# Mutating an antibody Fv against a halobacterial PIN domain protein

The target is a PIN domain-containing protein from Halobacteria.

Target sequence: MYVDTDVVLAVLKADDWLSSAVDLEKIPDPKTSVATCIEVQYAMQDEWDRERRTTVHEQLADEGVQLVPLRFEHIDAGSTLQRAYERLNLFDAVHLGVATVLDETVVSTDTLYPEIQEIEHIDPRDLE

Starting Fv, numbered sequentially along each chain: VH: EVTLKESGPALVKPTQTLTLTCTFSGFGFNFRLIDAGWIRQPPGKALEWLANIFVYYLEAYNPSLKNRLTISKDTSKNQVVLTMTNMDPVDTATYYCARIGSNYLAVWGQGTMVTVSS VL: DIQMTQSPSSLSASVGDRVTITCLASEDIDDKLAWYQQKPGKAPKLLIYAADKLQSGVPSRFSGSGSGTDYTLTISSLQPEDFATYYCQQSESPLFTFGGGTKVEIK

The predicted pose of the binder on its target:
Amino acid sequence: MYVDTDVVLAVLKADDWLSSAVDLEKIPDPKTSVATCIEVQYAMQDEWDRERRTTVHEQLADEGVQLVPLRFEHIDAGSTLQRAYERLNLFDAVHLGVATVLDETVVSTDTLYPEIQEIEHIDPRDLE
Amino acid sequence: EVTLKESGPALVKPTQTLTLTCTFSGFGFNFRLIDAGWIRQPPGKALEWLANIFVYYLEAYNPSLKNRLTISKDTSKNQVVLTMTNMDPVDTATYYCARIGSNYLAVWGQGTMVTVSS
Amino acid sequence: DIQMTQSPSSLSASVGDRVTITCLASEDIDDKLAWYQQKPGKAPKLLIYAADKLQSGVPSRFSGSGSGTDYTLTISSLQPEDFATYYCQQSESPLFTFGGGTKVEIK
Repeated sequence: MYVDTDVVLAVLKADDWLSSAVDLEKIPDPKTSVATCIEVQYAMQDEWDRERRTTVHEQLADEGVQLVPLRFEHIDAGSTLQRAYERLNLFDAVHLGVATVLDETVVSTDTLYPEIQEIEHIDPRDLE
Repeated sequence: EVTLKESGPALVKPTQTLTLTCTFSGFGFNFRLIDAGWIRQPPGKALEWLANIFVYYLEAYNPSLKNRLTISKDTSKNQVVLTMTNMDPVDTATYYCARIGSNYLAVWGQGTMVTVSS
Repeated sequence: DIQMTQSPSSLSASVGDRVTITCLASEDIDDKLAWYQQKPGKAPKLLIYAADKLQSGVPSRFSGSGSGTDYTLTISSLQPEDFATYYCQQSESPLFTFGGGTKVEIK
């Protein structure tokens, strides 16, 4: 399954109550892309020090989350989705592009993703 | 570089419902990933925490007020919304929104005055 | 619920004095404590996070210490601009709680 940045952040921010809301053991073969590392580094620039922001790869590896390298076909698939669904921002488009190329279900709390017919989506809060 | 602005100020009659919005603006943020909270301060009194909304849409409420409070995000407007039911004159206060960074209230709005009177 | 008991509720001191403010948590909060400064008519400002970490842009005369349930904010040499009310706040729980505040008055 492909985990979106909101799931990654819930895991990596490492508060006891947030970690209880996300159970990575219920997500089979969790993976994300290098785009998630970029998005986390950017989103946390005012909250995390430089070392924490630049070691997201290591933090994900410690949690057992696989990183997929970005390729042009991911960007192209994301651009096609973004033209069909104008509310997708750049990072959303890249995440969904990677998931589409890999034929992976997207794990995210994003309320727009259930409306996108080209992808399979699961809200992680619904996993049992 | 993210800035926060509360809606208001507001004059509300007792028993009415208060709705406050906190609008996030600026460059270089993804609103979907923002953690935020609401805090109030009655005139001349201490800060009182009201509610938090975290990434993953986790919500936390002050237990003494939990039946009266709702916090939510409106991603279409980059707004965090607080609703407080059954307002009373004791709820007269300055209401602040804040961005939560690493579980601390790192950035605060300027505050908005809410007056509850008949 | 985690209660924060802050003392003193007010104090008066002279410029150059060392000032200490204490917070007592009702249970261990594992250094998850912040200190805020609020000047009259202004929003609070974060000074100290994680009990002893100085927020960027905060003068080095401010320091935090403590562990477990007992925490202290110290101003090593009080300045005229330090006239304010100070609050502690715990984040061990997602239900944040503030101390009652300490008003610092400059003689």

Every complex described here is a computed model, so each binding outcome is a prediction rather than a measurement.

## The loops around target W17, E47 and D6

Step 1, heavy F54Y + light P94W, comes out behind the starting design in the prediction. Both original residues rest against target W17, and the variant has no reliable pose. An added hydroxyl and a bulky indole may crowd that tryptophan.

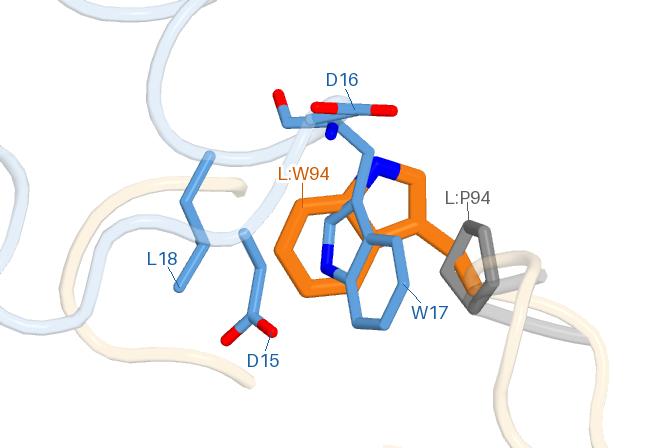
Light P94W, laid onto the earlier pose near target D15, D16, W17 and L18, with the old side chain gray, the new one orange and the target blue. Throughout, dashed lines are the polar contacts of just the one model drawn; some don't hold up in repeat predictions, and the text doesn't count them.

In step 2, heavy F54T + heavy S102I also trails the start. Threonine removes the ring that meets target W17, while isoleucine replaces a serine hydrogen-bonded to target E47. The new complex is uncertain, and either change could be responsible.

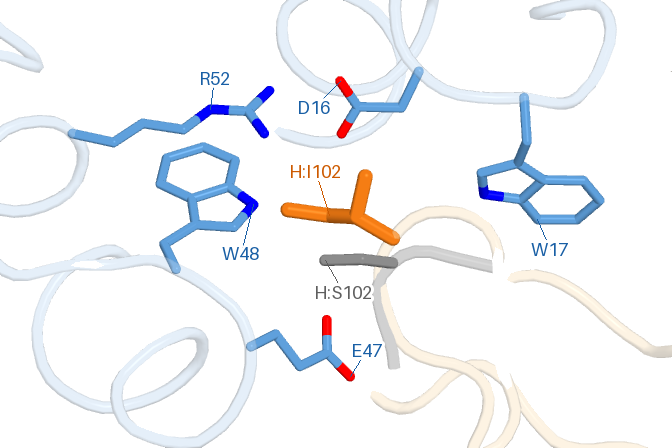
Heavy S102I among target W17, E47, W48 and R52.

The prediction puts step 3, heavy L33W + heavy I100Y, behind. Heavy L33 nestles among target T5, D6, L9 and E39, whereas heavy I100 only grazes target E47. Tryptophan may overfill the leucine's space, though no dependable pose confirms it.

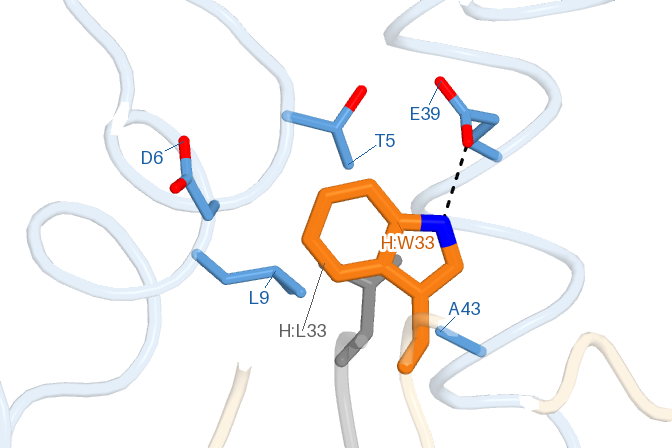
Heavy L33W with target T5, D6, L9, E39 and A43.

Step 4, heavy Y56I + heavy G101L, falls behind too. The tyrosine spans target V7, A10, A21, V22, T109, P124 and R125, while the glycine hardly reaches target E47. The variant cannot be placed reliably, so the effects of trimming one position and enlarging the other stay entangled.

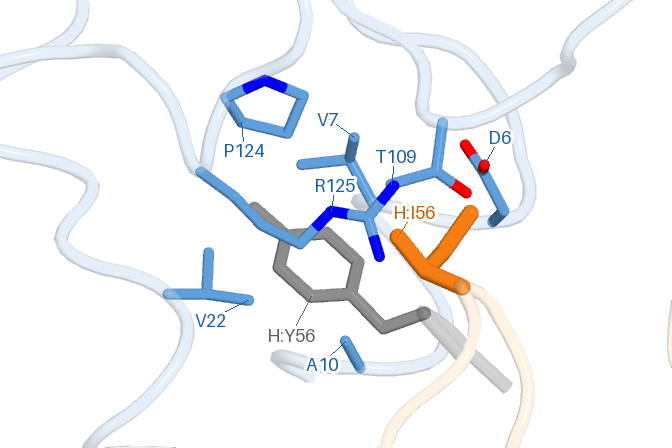
Heavy Y56I on the earlier pose, near target V7, A10, V22, T109 and R125.

Heavy S102P alone, step 5, comes out behind. The serine hydrogen-bonds to target E47 through both backbone and side chain. Proline has no hydroxyl or amide hydrogen and restricts the loop, which plausibly explains why no clear binding mode emerges.

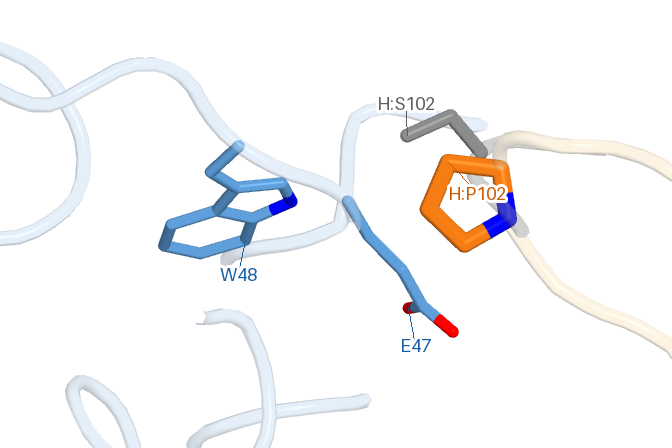
Heavy S102P beside target E47 and W48.

With heavy D35Q + heavy N103F, step 6 lands behind the start. Heavy D35 forms a salt bridge with target K13, and heavy N103 hydrogen-bonds to target D15 while leaning on target W17. The pose becomes uncertain, perhaps because glutamine lacks the charge and phenylalanine the polar group.

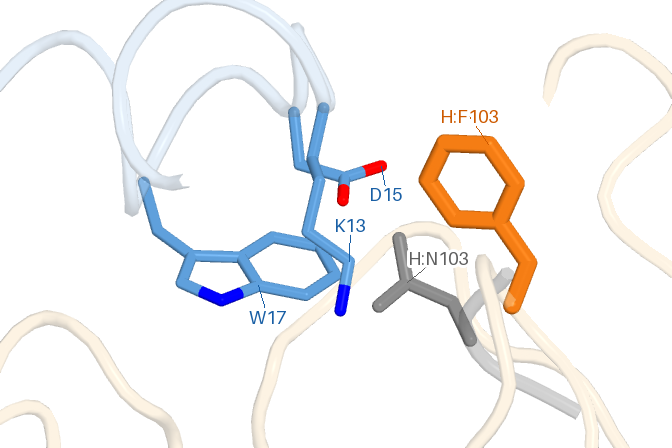
Heavy N103F on the earlier pose, with target K13, D15 and W17.

Step 7, heavy N103W + light S93W, finishes behind as well. It gives up the asparagine that bonds to target D15 and enlarges a serine that just brushes target W17. Two more indoles may not fit here, but the model is too unsure to show it.

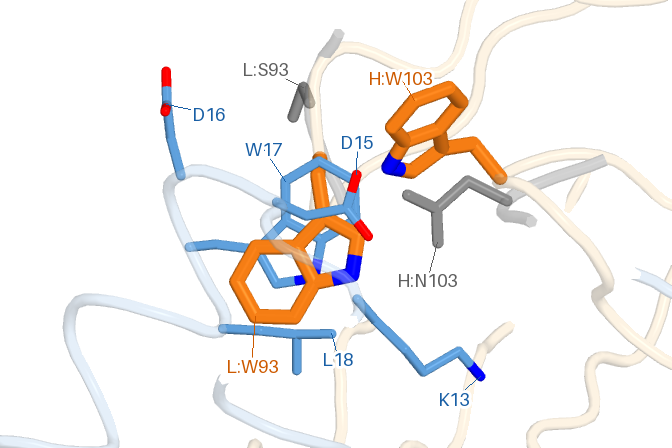
Heavy N103W + light S93W, overlaid on the earlier pose near target K13, D15 and W17.

Light P94I, step 8, comes out behind in the prediction. The proline ring lies against target W17, and the variant finds no convincing pose. Since isoleucine is also nonpolar, proline's shape or its hold on the backbone probably matters.

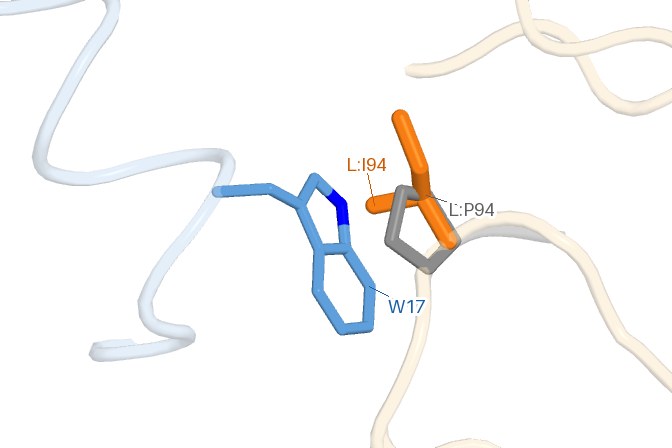
Light P94I on the earlier pose, next to target W17.

Step 9 tries light S93F and ends up behind. The serine makes only glancing contact with target W17, and the phenylalanine cannot be located with confidence. The contacts do not explain this loss.

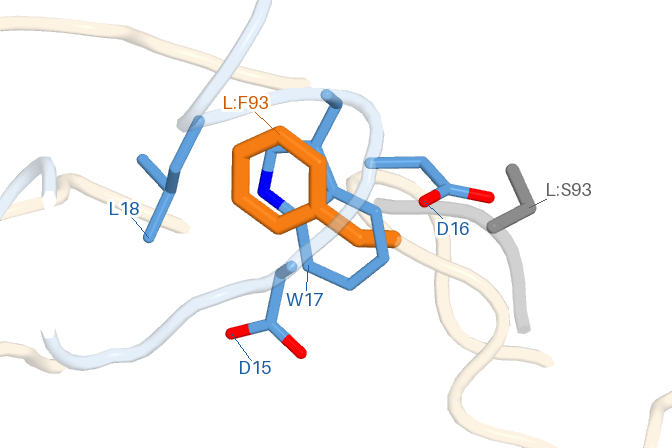
Light S93F on the earlier pose, alongside target D15, D16, W17 and L18.

Heavy L33N + heavy N103S leaves step 10 behind the start, with no trustworthy pose. Asparagine puts a polar amide where leucine packs against target L9 and its neighbors, and serine may be too short to reach target D15.

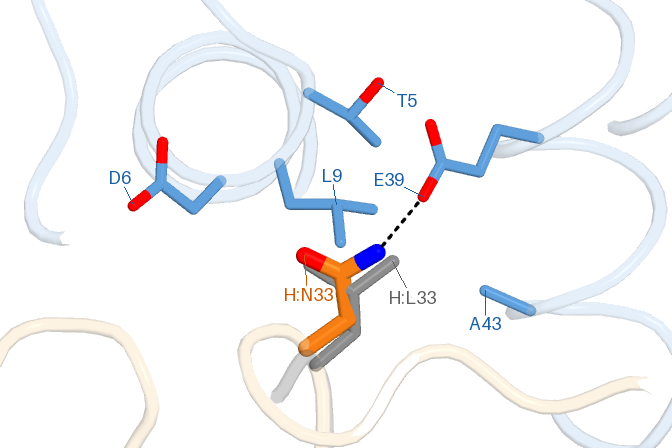
Heavy L33N amid target T5, D6, L9 and E39.

Step 11, heavy F54W + light P94L, comes out behind, so the start remains the best design so far. Two partners of target W17 change together, and the pose is unresolved. Tryptophan, isoleucine and leucine at light 94 all appear in losing variants, consistent with a preference for proline.

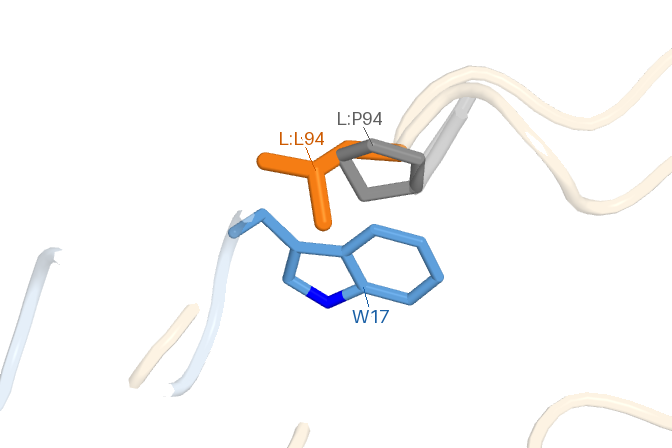
Light P94L, superimposed on the earlier pose by target W17.

## Heavy CDR2 and the target surface around L18

Step 12, heavy G28S + heavy L58Y, comes out far ahead in the prediction and becomes the best design so far. Heavy Y58 keeps the leucine's contacts with target L18 and A21 and adds target W17. Heavy S28, like the glycine, only skims target Y42, and heavy N30 loses its hydrogen bond to target E39. The wider aromatic packing is a plausible source of the gain, but neither mutation is tested alone, and both carry forward.

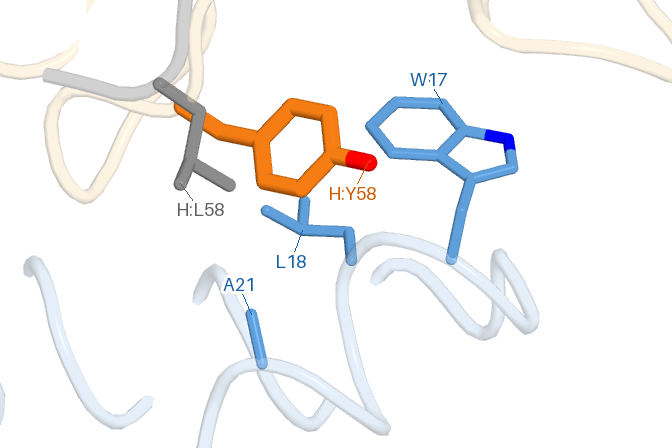
Heavy L58Y with target W17, L18 and A21.

Against that design, heavy V55Y + heavy R99S falls far behind in step 13. The valine sits against target D6 and L9, and the arginine forms a salt bridge with target E47. No credible pose remains, which could reflect tyrosine's bulk, the missing charge or both.

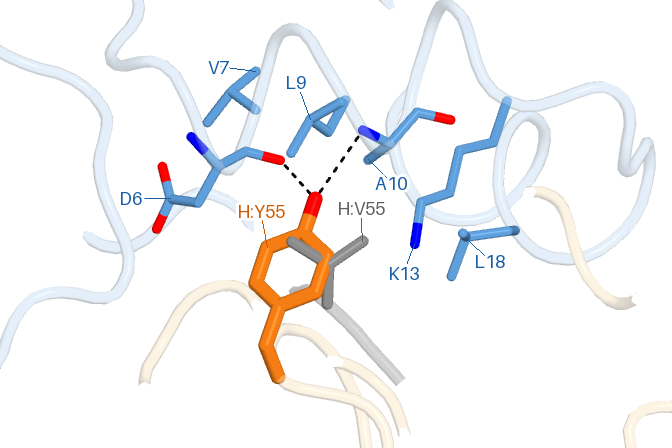
Heavy V55Y near target D6, L9, A10 and L18.

## Heavy CDR3 and target D15, D46 and E47

Step 14, heavy G101L alone, comes out ahead and is kept. Where glycine scarcely meets target E47, leucine packs against both target D46 and E47. Even acidic side chains offer carbon surface, and covering it apparently outweighs the loss of heavy R99's salt bridge to target E47. The loss in step 4 may therefore stem from heavy Y56I or from the earlier background.

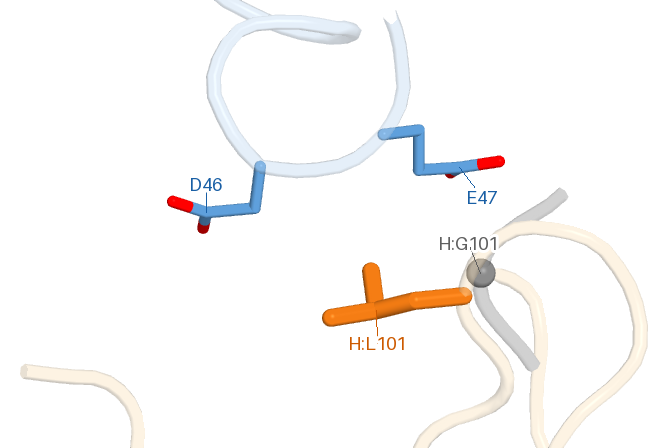
Heavy G101L beside target D46 and E47.

Heavy N103P, step 15, comes out about level with the best design so far and is not kept. The hydrogen bond to target D15 disappears, leaving faint contact with target D15 and W17. That bond seems dispensable, at least in this background.

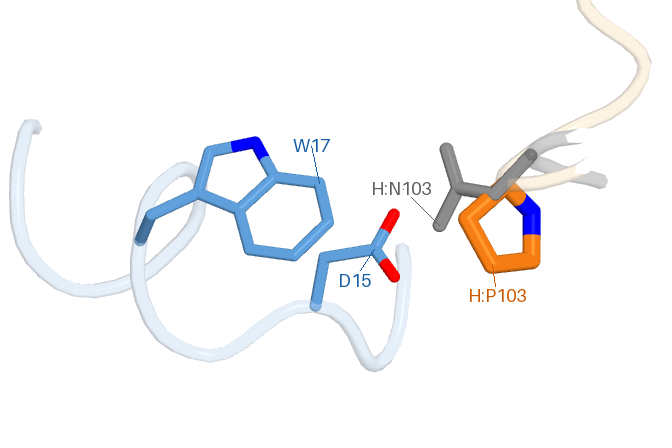
Heavy N103P with target D15 and W17.

## Heavy CDR1 and CDR2 against the target helices

The prediction places step 16, heavy F29I + heavy V55K, far behind. Heavy F29 rests on target Y42 and A43, and heavy V55 on target D6 and L9, but their replacements have no dependable placement. Although target D6 is acidic, lysine may be too long and polar for this spot. As in step 13, a second mutation clouds the cause.

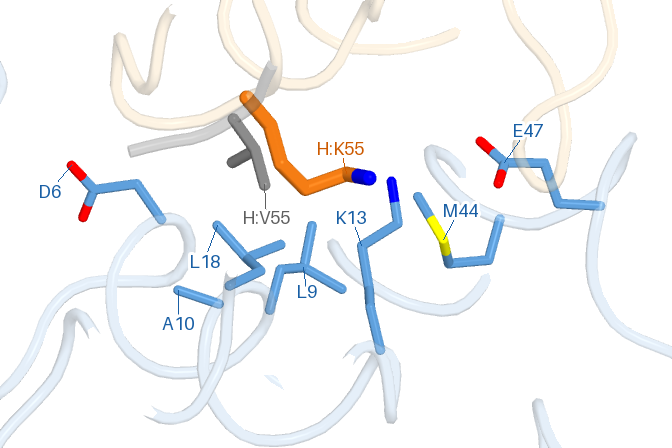
Heavy V55K on the earlier pose, among target D6, L9, A10 and K13.

Step 17, heavy F29G + heavy Y56V, comes out ahead, and both mutations are kept. Glycine gives up most of the contact with target Y42 and A43. Valine retains target A10, V22 and T109 and adds target D6, while releasing target V7, A21, P124 and R125. Neighboring heavy V55 gains target A10 and L18, and heavy L33 loses target A43. Smaller residues may let CDR2 settle closer, though neither mutation can be credited alone. The similar heavy Y56I loses in step 4 with a different partner and background, so context probably matters.

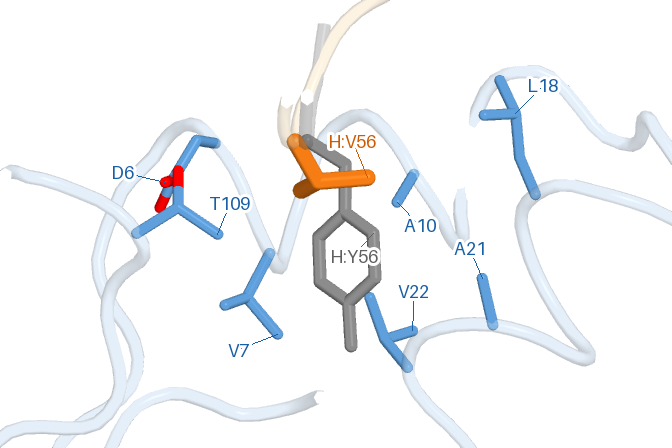
Heavy Y56V with target D6, A10, L18, V22 and T109.

## The whole interface

The best design overall carries heavy G28S + F29G + Y56V + L58Y + G101L with an unchanged light chain. It comes out far ahead of the start in the prediction, with a confidently modeled interface.

Final sequence: VH: EVTLKESGPALVKPTQTLTLTCTFSGFSGNFRLIDAGWIRQPPGKALEWLANIFVVYYEAYNPSLKNRLTISKDTSKNQVVLTMTNMDPVDTATYYCARILSNYLAVWGQGTMVTVSS VL: DIQMTQSPSSLSASVGDRVTITCLASEDIDDKLAWYQQKPGKAPKLLIYAADKLQSGVPSRFSGSGSGTDYTLTISSLQPEDFATYYCQQSESPLFTFGGGTKVEIK

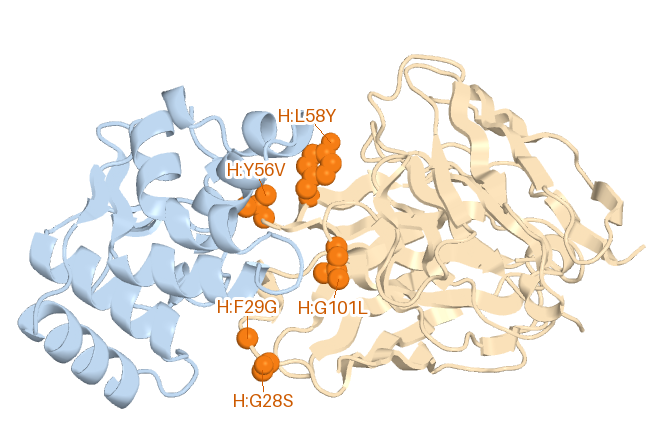
The final complex, with the target pale blue, the binder pale orange and side chains that differ from the start as orange spheres.

The predictions favor a binder that matches this target's charges. Heavy R32, never mutated here, forms salt bridges with target D4, D6, D92 and D110. Heavy D35 pairs with target K13, and heavy R99 ends up paired with target D46. Small polar residues supply hydrogen bonds in the final model: heavy S28 to target Y42, heavy N30 to target E39 and heavy S102 to target E47.

For packing, they favor rings around target W17, namely heavy F54, heavy Y58 and light P94. The target helix bearing D6, L9 and A10 suits modest aliphatic side chains at heavy L33, V55 and V56, while heavy L101 covers target D46 and E47.

The clearest things to avoid are proline at heavy 102, phenylalanine at light 93 and replacing light P94. Paired mutations also argue, less directly, against bulky or polar residues at heavy 33 and 55 and against changing heavy F54.